The binder covers a surface of D,D-heptose 1,7-bisphosphate phosphatase from Bacteroidota that takes in the edge of a beta strand and the helices and loops around it. It is a 63-residue minibinder with two helices and two strands.

Target sequence: MLKYNEDWTLFLDRDGVINKRLPGRYVGDIEEFEFLFNVPNAIAKFSQIFGQIIVITNQQGVGKKLMTEEQLGAVHQHMYEKVEMAGGQIDAVYFCPDLKTDANPCRKPSPIMGLWAQRDFPKINFKKSIMVGDSLSDILFGKALKMETVLVETNREEMKAVLEMEKNERNFQVDRKVSGLWELAELIENEF

Starting binder sequence: MKLSFAEIERMLKEQWLELAEKGGENLRLGVFQRIDGRLRRVEPEPMPQEEWERRIRELLPLD

Backbone model:
């Protein structure tokens, strides 16, 4: 029997989870956006299981004025269209333009974007939710909201930070580690 | 020197409560929602300060 169903919400980081990170830069237009392995098909499988699929992304490039919200919107629409063509659906994208150095940023690990998503989608139950990310801040975000947590191993330095915290902190454990969303989709499918 | 998970949680809670005290005016988050088969930019509705404080206190053990 499936553990996950339409009562569950899937929260996805964007960079390093859906699309390839650009070293030292931000994805600011469609030509710079490249899906990671088989991601549109993975999201299509998730759309058959989860009640909502929400993207939660830190977008410091907007705050640095390296891209506009209009440019970011074009990237997100491109992502959405390709996922839809594969048979998947993304219900919303929440982004934070704040800089890491801002005094009170909306950036993950702050739960603000998750709390806002729950207001917009009142059926979200965080204890029936998964946060999938590639960084320590994603895992801390998920844990602050009492979600299940999945680490995507696409960022070596972030991987090391998470693994070191697991080694040193008994009360800090990631629920799963995967190479990408396609592997996660296969694991979920095969567990039943 | 690295912070323990408990220290990280406390620092995050303090930061989040400070955000709640400032209300929605300091939030710059953006939202795209699926509307009629497209992602559309939507202005987030403010969350009252009393609700923020309640929601944040419910996330982490306090008092």
């Amino acid at each position: 029997m499936l553990k996950y169903n339409e009562d569950w919400t899937l929260f996805l980081d964007r960079d390093g989870v859906i699309n390839k990170r650009l070293p030292g830069r931000y994805v600011g237009d469609i030509e710079e956006f490249e899906f990671l392995f088989n991601v549109p098909n993975a999201i299509a499988k998730f759309s058959q299981i989860f009640g909502q699929i929400i993207v939660i992304t830190n977008q410091q490039g907007v705050g640095k004025k390296l891209m506009t919200e209009e440019q970011l919107g074009a990237v997100h629409q491109h992502m959405y269209e390709k996922v839809e063509m594969a048979g998947g659906q993304i219900d919303a994208v929440y982004f934070c333009p704040d800089l890491k150095t801002d005094a009170n940023p909306c950036r993950k690990p702050s739960p603000i974007m998750g709390l806002w998503a729950q207001r917009d989608f009142p059926k979200i139950n965080f204890k029936k939710s998964i946060m999938v990310g590639d960084s320590l801040s994603d895992i801390l975000f998920g844990k602050a909201l009492k979600m299940e947590t999945v680490l995507v191993e696409t960022n070596r330095e972030e991987m090391k930070a998470v693994l070191e915290m697991e080694k040193n902190e008994r009360n800090f454990q990631v629920d799963r580690k995967v190479s990408g969303l396609w592997e996660l989709a296969e694991l979920i499918e095969n567990e039943f | 020197m690295k912070l323990s998970f408990a220290e990280i949680e406390r620092m995050l809670k303090e930061q989040w409560l400070e955000l709640a005290e400032k209300g929605g005016e300091n939030l710059r988050l953006g939202v795209f929602q699926r509307i009629d088969g497209r992602l559309r930019r939507v202005e987030p509705e403010p969350m009252p300060q009393e609700e923020w404080e309640r929601r944040i206190r419910e996330l982490l053990p306090l008092d």

At the outset, the binder's first strand pairs with target V93 and F95, its second strand lies against H76 and Y80, and its helices and loops spread over I112, L115, W116 and L140. Every residue numbered above 63 here is the target's, and the rest are the binder's.

All structures and binding effects described are computed predictions, not measurements. Each variant is made from, and compared with, the best design so far, called the template.

What do R28E and L29V do to target engagement? Probably nothing, so the template stays. In the loop before the first strand, glutamate gives up the salt bridges from R28 to target D98 and D102, while valine keeps the nonpolar contacts of L29 and adds I112. Either those salt bridges contribute little or the mutations offset each other.

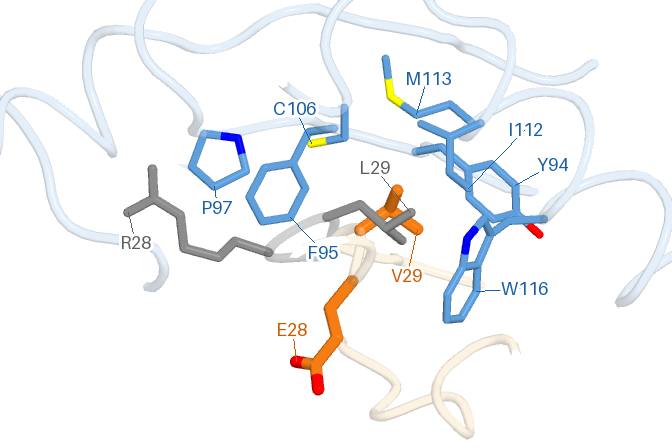
R28E and L29V near target C106, I112 and W116, with old side chains gray, new ones orange and target residues blue. Throughout, dashed lines are the polar contacts of just the one model drawn; only those that persist from model to model count as bonds in the text.

What is the predicted binding consequence of Q15V with L39D? Decline. V15, in the first helix, gains contact with target S110 and I112, but D39, on the second strand, loses leucine's packing against H76 and Y80 and its backbone hydrogen bond to Q77. A charge likely suits that aromatic patch poorly, though binder F5 also loses contacts. The template stands.

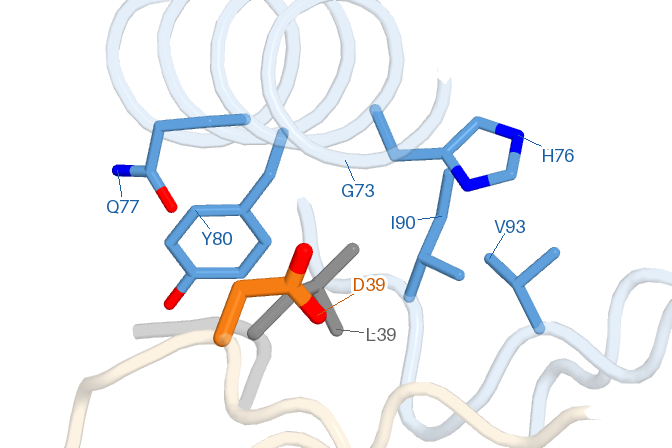
L39D beside target H76, Q77 and Y80.

Would L12F and R55K strengthen the binder's grip? No, predicted binding stays roughly where it was, and neither is kept. In the first helix, phenylalanine rests on target P109 as leucine does. In the second, lysine preserves arginine's charge, its contact with L115 and its hydrogen bond to Q118.

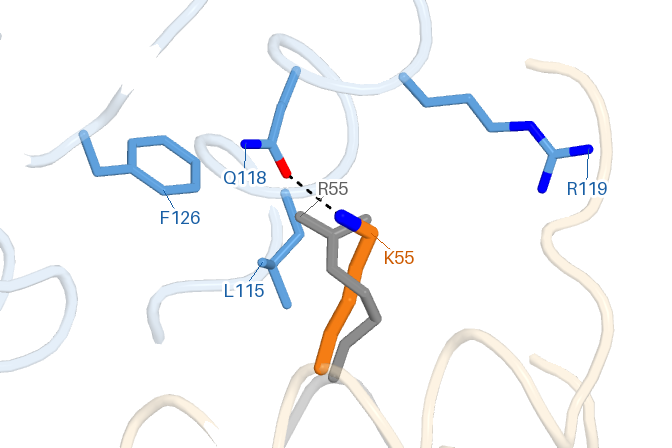
R55K with target L115, Q118 and R119.

Is the pair G24T and L59N harmful or helpful? Helpful, by prediction, and this variant becomes the template. Threonine lets loop position 24 reach target W116, where glycine has no steady contact. At the end of the second helix, N59 leaves P111 and L145, keeps L115, meets F126 and hydrogen-bonds to Q118. Either the added packing or the polar pairing could be responsible.

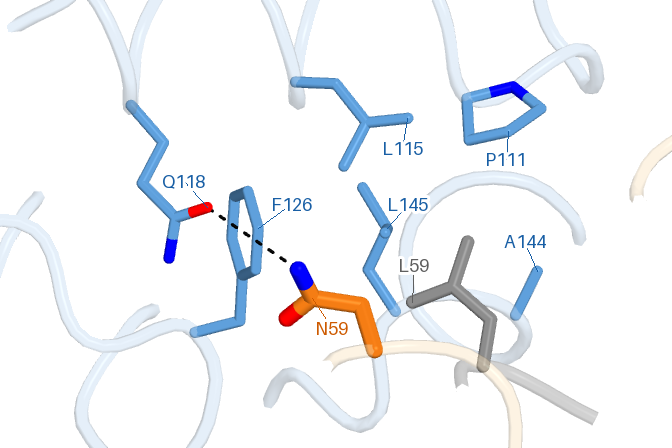
L59N among target L115, Q118 and F126.

Up, down or flat: binding after V31M, F32I and N59H? Sharply down in the prediction, so the template holds. On the first strand, M31 adds target W116, while I32 keeps the backbone pairing with V93 but no longer reaches G73. H59 loses the hydrogen bond to Q118 and picks up L145. Branched isoleucine may fill the space of a flat ring poorly, but no mutation is isolated here.

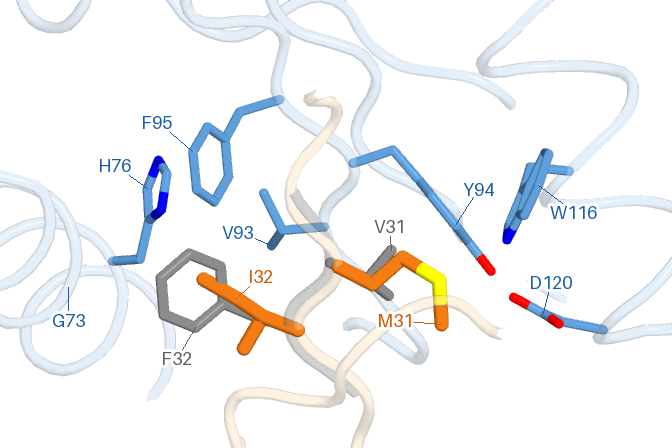
V31M and F32I with target G73, H76, Y94 and F95.

What follows for target engagement from R34M and E45K? Probably no change, and both are set aside. On the first strand, M34 loses the salt bridge to target D91 and the contact with Q89, yet retains the backbone hydrogen bond and the packing against Y80. Loop position 45 bonds to R119 through its backbone, which lysine supplies just as well.

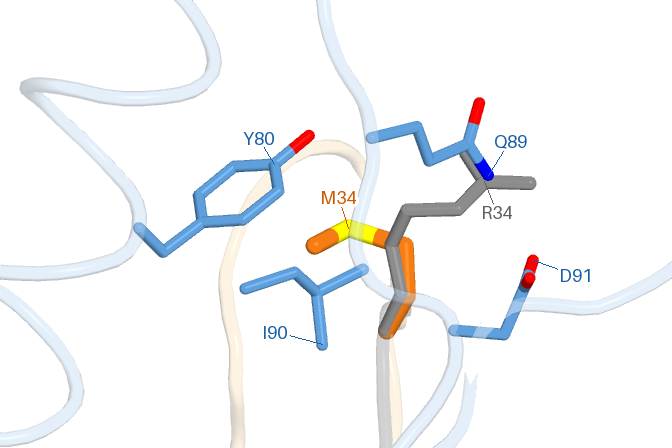
R34M beside target Y80, Q89 and D91.

Which word describes modelled binding after L19V, W52L and L60M? Improvement, and all three enter the template. In the first helix, position 19 shifts from target I112 to N104, while in the second, position 52 moves from L115 and W116 onto I112. M60 reaches P111 from a loop position previously without steady contact, and binder E9 gains a salt bridge to K146. The helices may settle better as a whole, with no single mutation earning the credit.

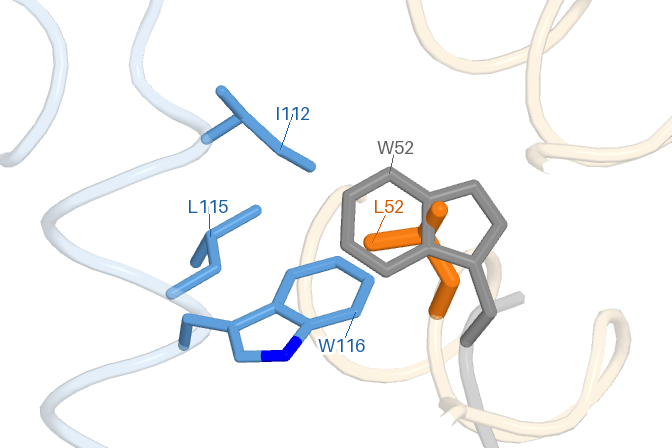
W52L against target I112, L115 and W116.

Would E7Q, K13F and W16A tighten the hold on the target? No, computed binding is about level, and the template is unchanged. All three sit in the first helix, where position 7 has no lasting contact either way. A16 keeps target P111 and I112 but loses C106 and the hydrogen bond to S110. F13 newly covers P111, A144 and L145, possibly compensating.

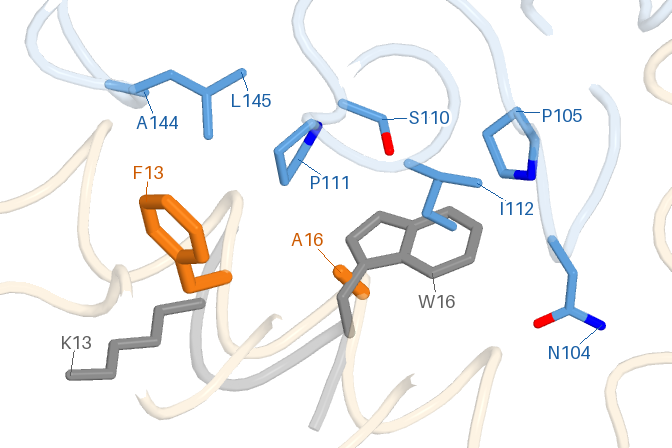
K13F and W16A near target S110, P111, A144 and L145.

Are F32L and R38M together harmful or helpful? Very harmful, the prediction says, and neither is kept. In the template, F32 nestles among target L72, G73, H76, V93 and F95, and R38, on the second strand, lies against Q77. The variant cannot be placed reliably on the target, so its contacts are unknown. With the earlier F32I variant, this suggests that the aromatic ring matters, although neither replacement is tested alone.

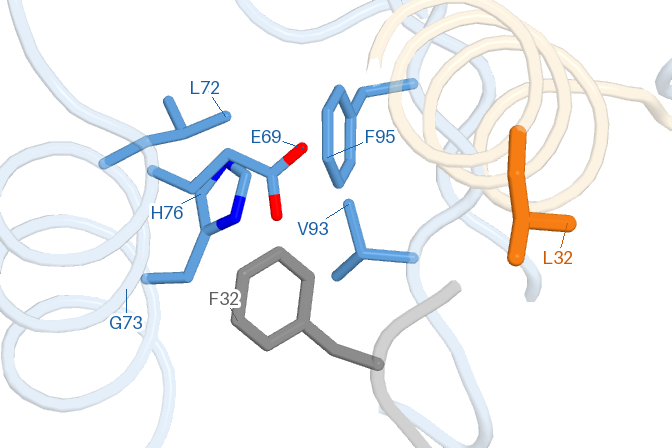
F32L, laid onto the template's pose, among target L72, H76, V93 and F95.

Does binding go up, down or stay flat after W16A and T24L? Up, as modelled, making this the template. Alanine keeps only target P111 from tryptophan's broad footprint, and L24 grazes W116 much as threonine does in the template. Elsewhere, binder F5 and I8 gain M165, and V19 gains I112. Removing bulk may let the first helix reseat, but the local contacts do not explain the gain, and W16A brings none alongside E7Q and K13F.

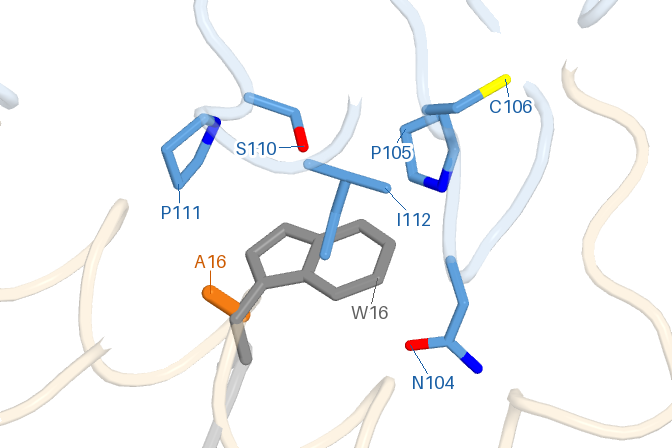
W16A beside target C106, S110, P111 and I112.

How should V19F and L39M affect target engagement? Probably not at all, so the template remains. F19 extends from target I112 to N104, P105 and C106, while binder L27 loses I112. M39 preserves leucine's contacts and adds I90. Set beside the L39D variant, this suggests that position 39 needs nonpolar character more than one exact shape.

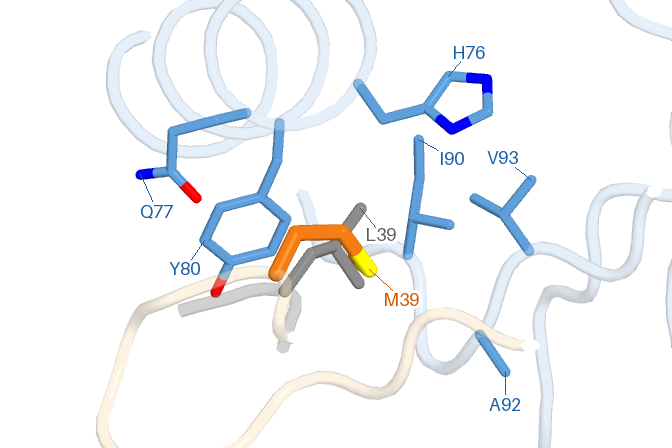
L39M with target H76, Y80 and I90.

What effect on binding is expected from L24F and R55K? None. F24 lies more fully against target W116 than leucine does, and K55 reproduces arginine's contacts with Q118 and R119. The extra aromatic contact brings no evident reward, and neither mutation carries forward.

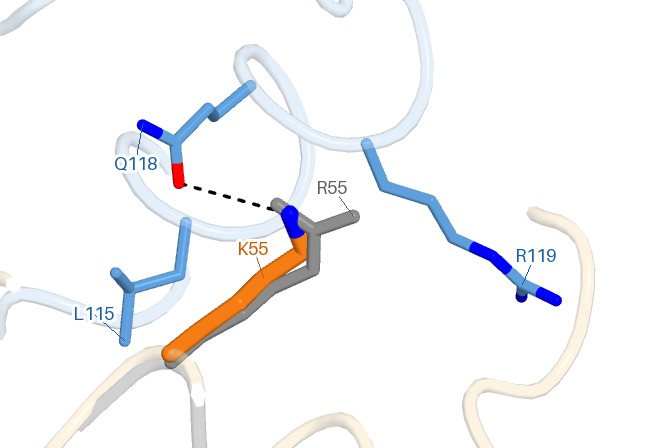
R55K next to target Q118 and R119.

Would L12S, A16M and R38D give the binder a firmer grip? No, they are predicted to weaken it, and the template stays. Small, polar S12 loses leucine's packing against target P109, while M16 adds I112 and D38 gains a hydrogen bond to Q77. Binder I8 also loses L140, and V19 and L52 both lose I112. Disturbed nonpolar packing along the helices plausibly outweighs the additions.

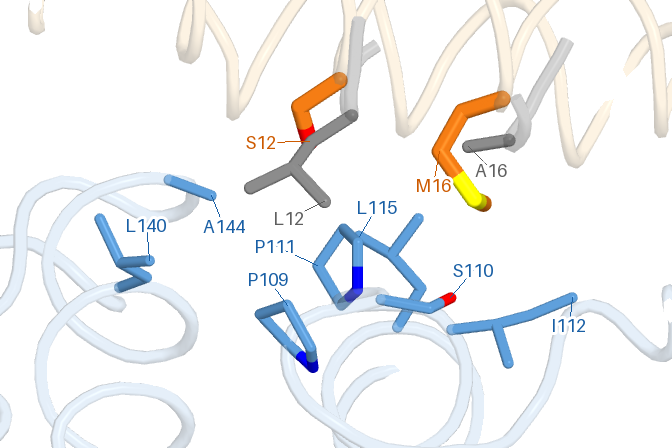
L12S and A16M near target P109, P111 and I112.

Do Q33R and E45P harm or help? Neither, according to the prediction, and they are left behind. On the first strand, R33 turns glutamine's glancing contacts into a hydrogen bond to the backbone of target D120 and packing against F121. P45 keeps the backbone bond to R119 but loses the one to W116, perhaps an even trade.

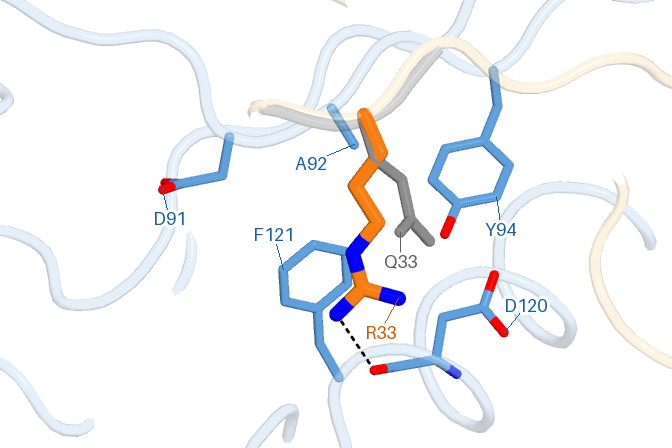
Q33R with target Y94, D120 and F121.

Up, down or flat: where does binding go with A16F, P44F and I56E? Far down, as computed, so the template is retained. F16 moves from target P111 to I112 and L115, and loop residue F44 makes fuller contact with W116. Position 56, in the second helix, only brushes L115 before and after. These contacts do not explain so large a drop. Replacing a nonpolar helix residue with a charge, or losing a rigid proline, may unsettle the binder's own fold.

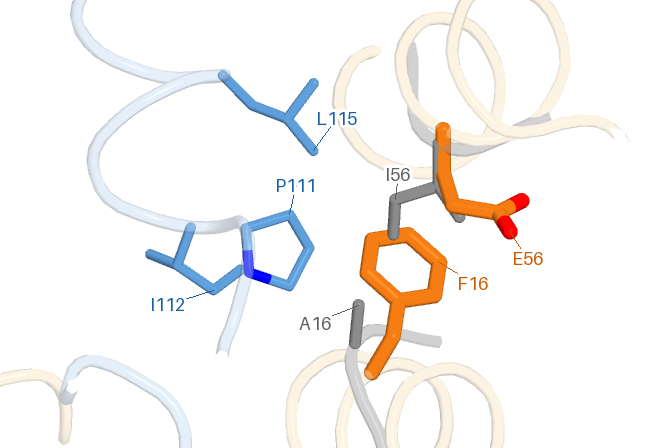
A16F and I56E near target P111, I112 and L115.

What consequence do L12I and R34I have for target engagement? Probably none, and the template carries on. I12 keeps target P109 and adds A144. I34 still rests against Y80 and D91 but loses Q89, along with both the salt bridge and the backbone bond to D91. As with R34M, the charge appears dispensable.

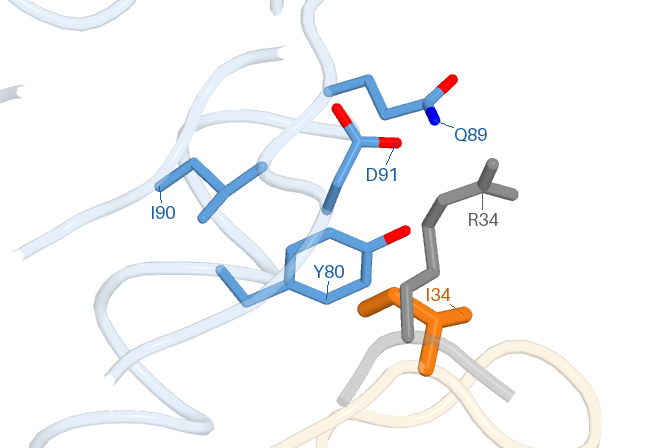
R34I beside target Y80, Q89 and D91.

What verdict sums up predicted binding after V19A, M47F and L52R? Decline, so none is adopted. A19 loses its hold on target I112, and R52 only skims the patch of I112, L115 and W116 that leucine covers. Loop residue F47 adds L115 to methionine's contacts. Shortening one nonpolar side chain and putting a charge in place of another likely costs more than that ring recovers.

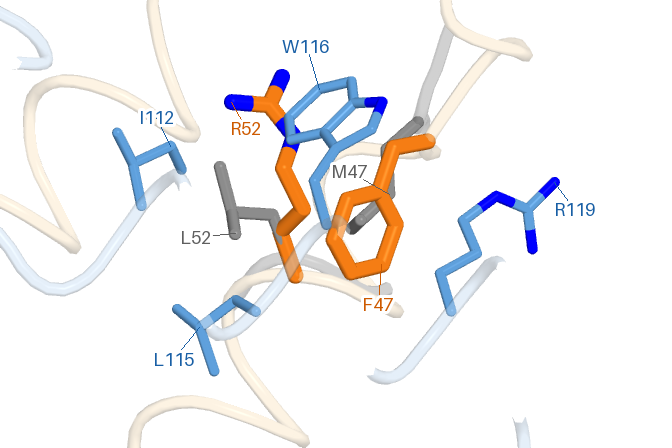
M47F and L52R with target I112, L115, W116 and R119.

The best design overall carries W16A, L19V, G24L, W52L, L59N and L60M relative to the start. It is predicted to bind far better, with a confidently modelled interface.

Final binder sequence: MKLSFAEIERMLKEQALEVAEKGLENLRLGVFQRIDGRLRRVEPEPMPQEELERRIRENMPLD

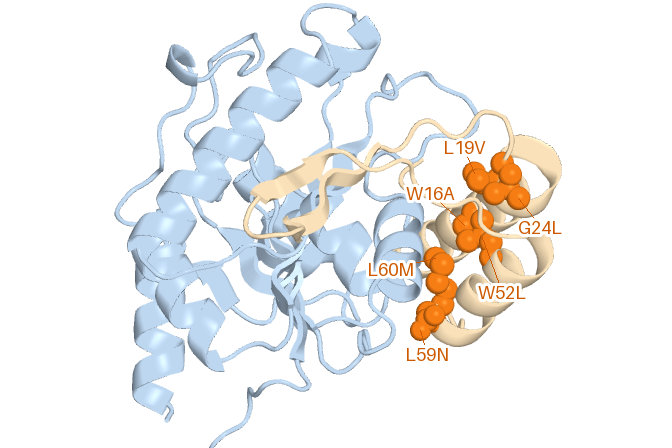
The final complex, with the target pale blue, the binder pale orange and side chains that differ from the start as orange spheres.

Against this target, the predictions favor a binder strand whose backbone, at G30 and F32, pairs with target F95 and V93, and a phenylalanine at position 32 to fill the space beside H76. They favor nonpolar side chains at the flanking patches: leucine or methionine at 39 against H76 and Y80, leucine, isoleucine or phenylalanine at 12 against P109, and valine at 19 with leucine at 52 around I112. The best design also combines a small residue at 16, leucine at 24, an asparagine at 59 that bonds to Q118, and methionine at 60 against P111, though each is supported only in combination.

The salt bridges from binder positions 28 and 34 look replaceable, and larger rings at 12, 19 or 24 show no evident benefit. The variants predicted to fare worse suggest avoiding loss of the ring at 32, a small polar residue at 12, and charges at 39, 52 or 56.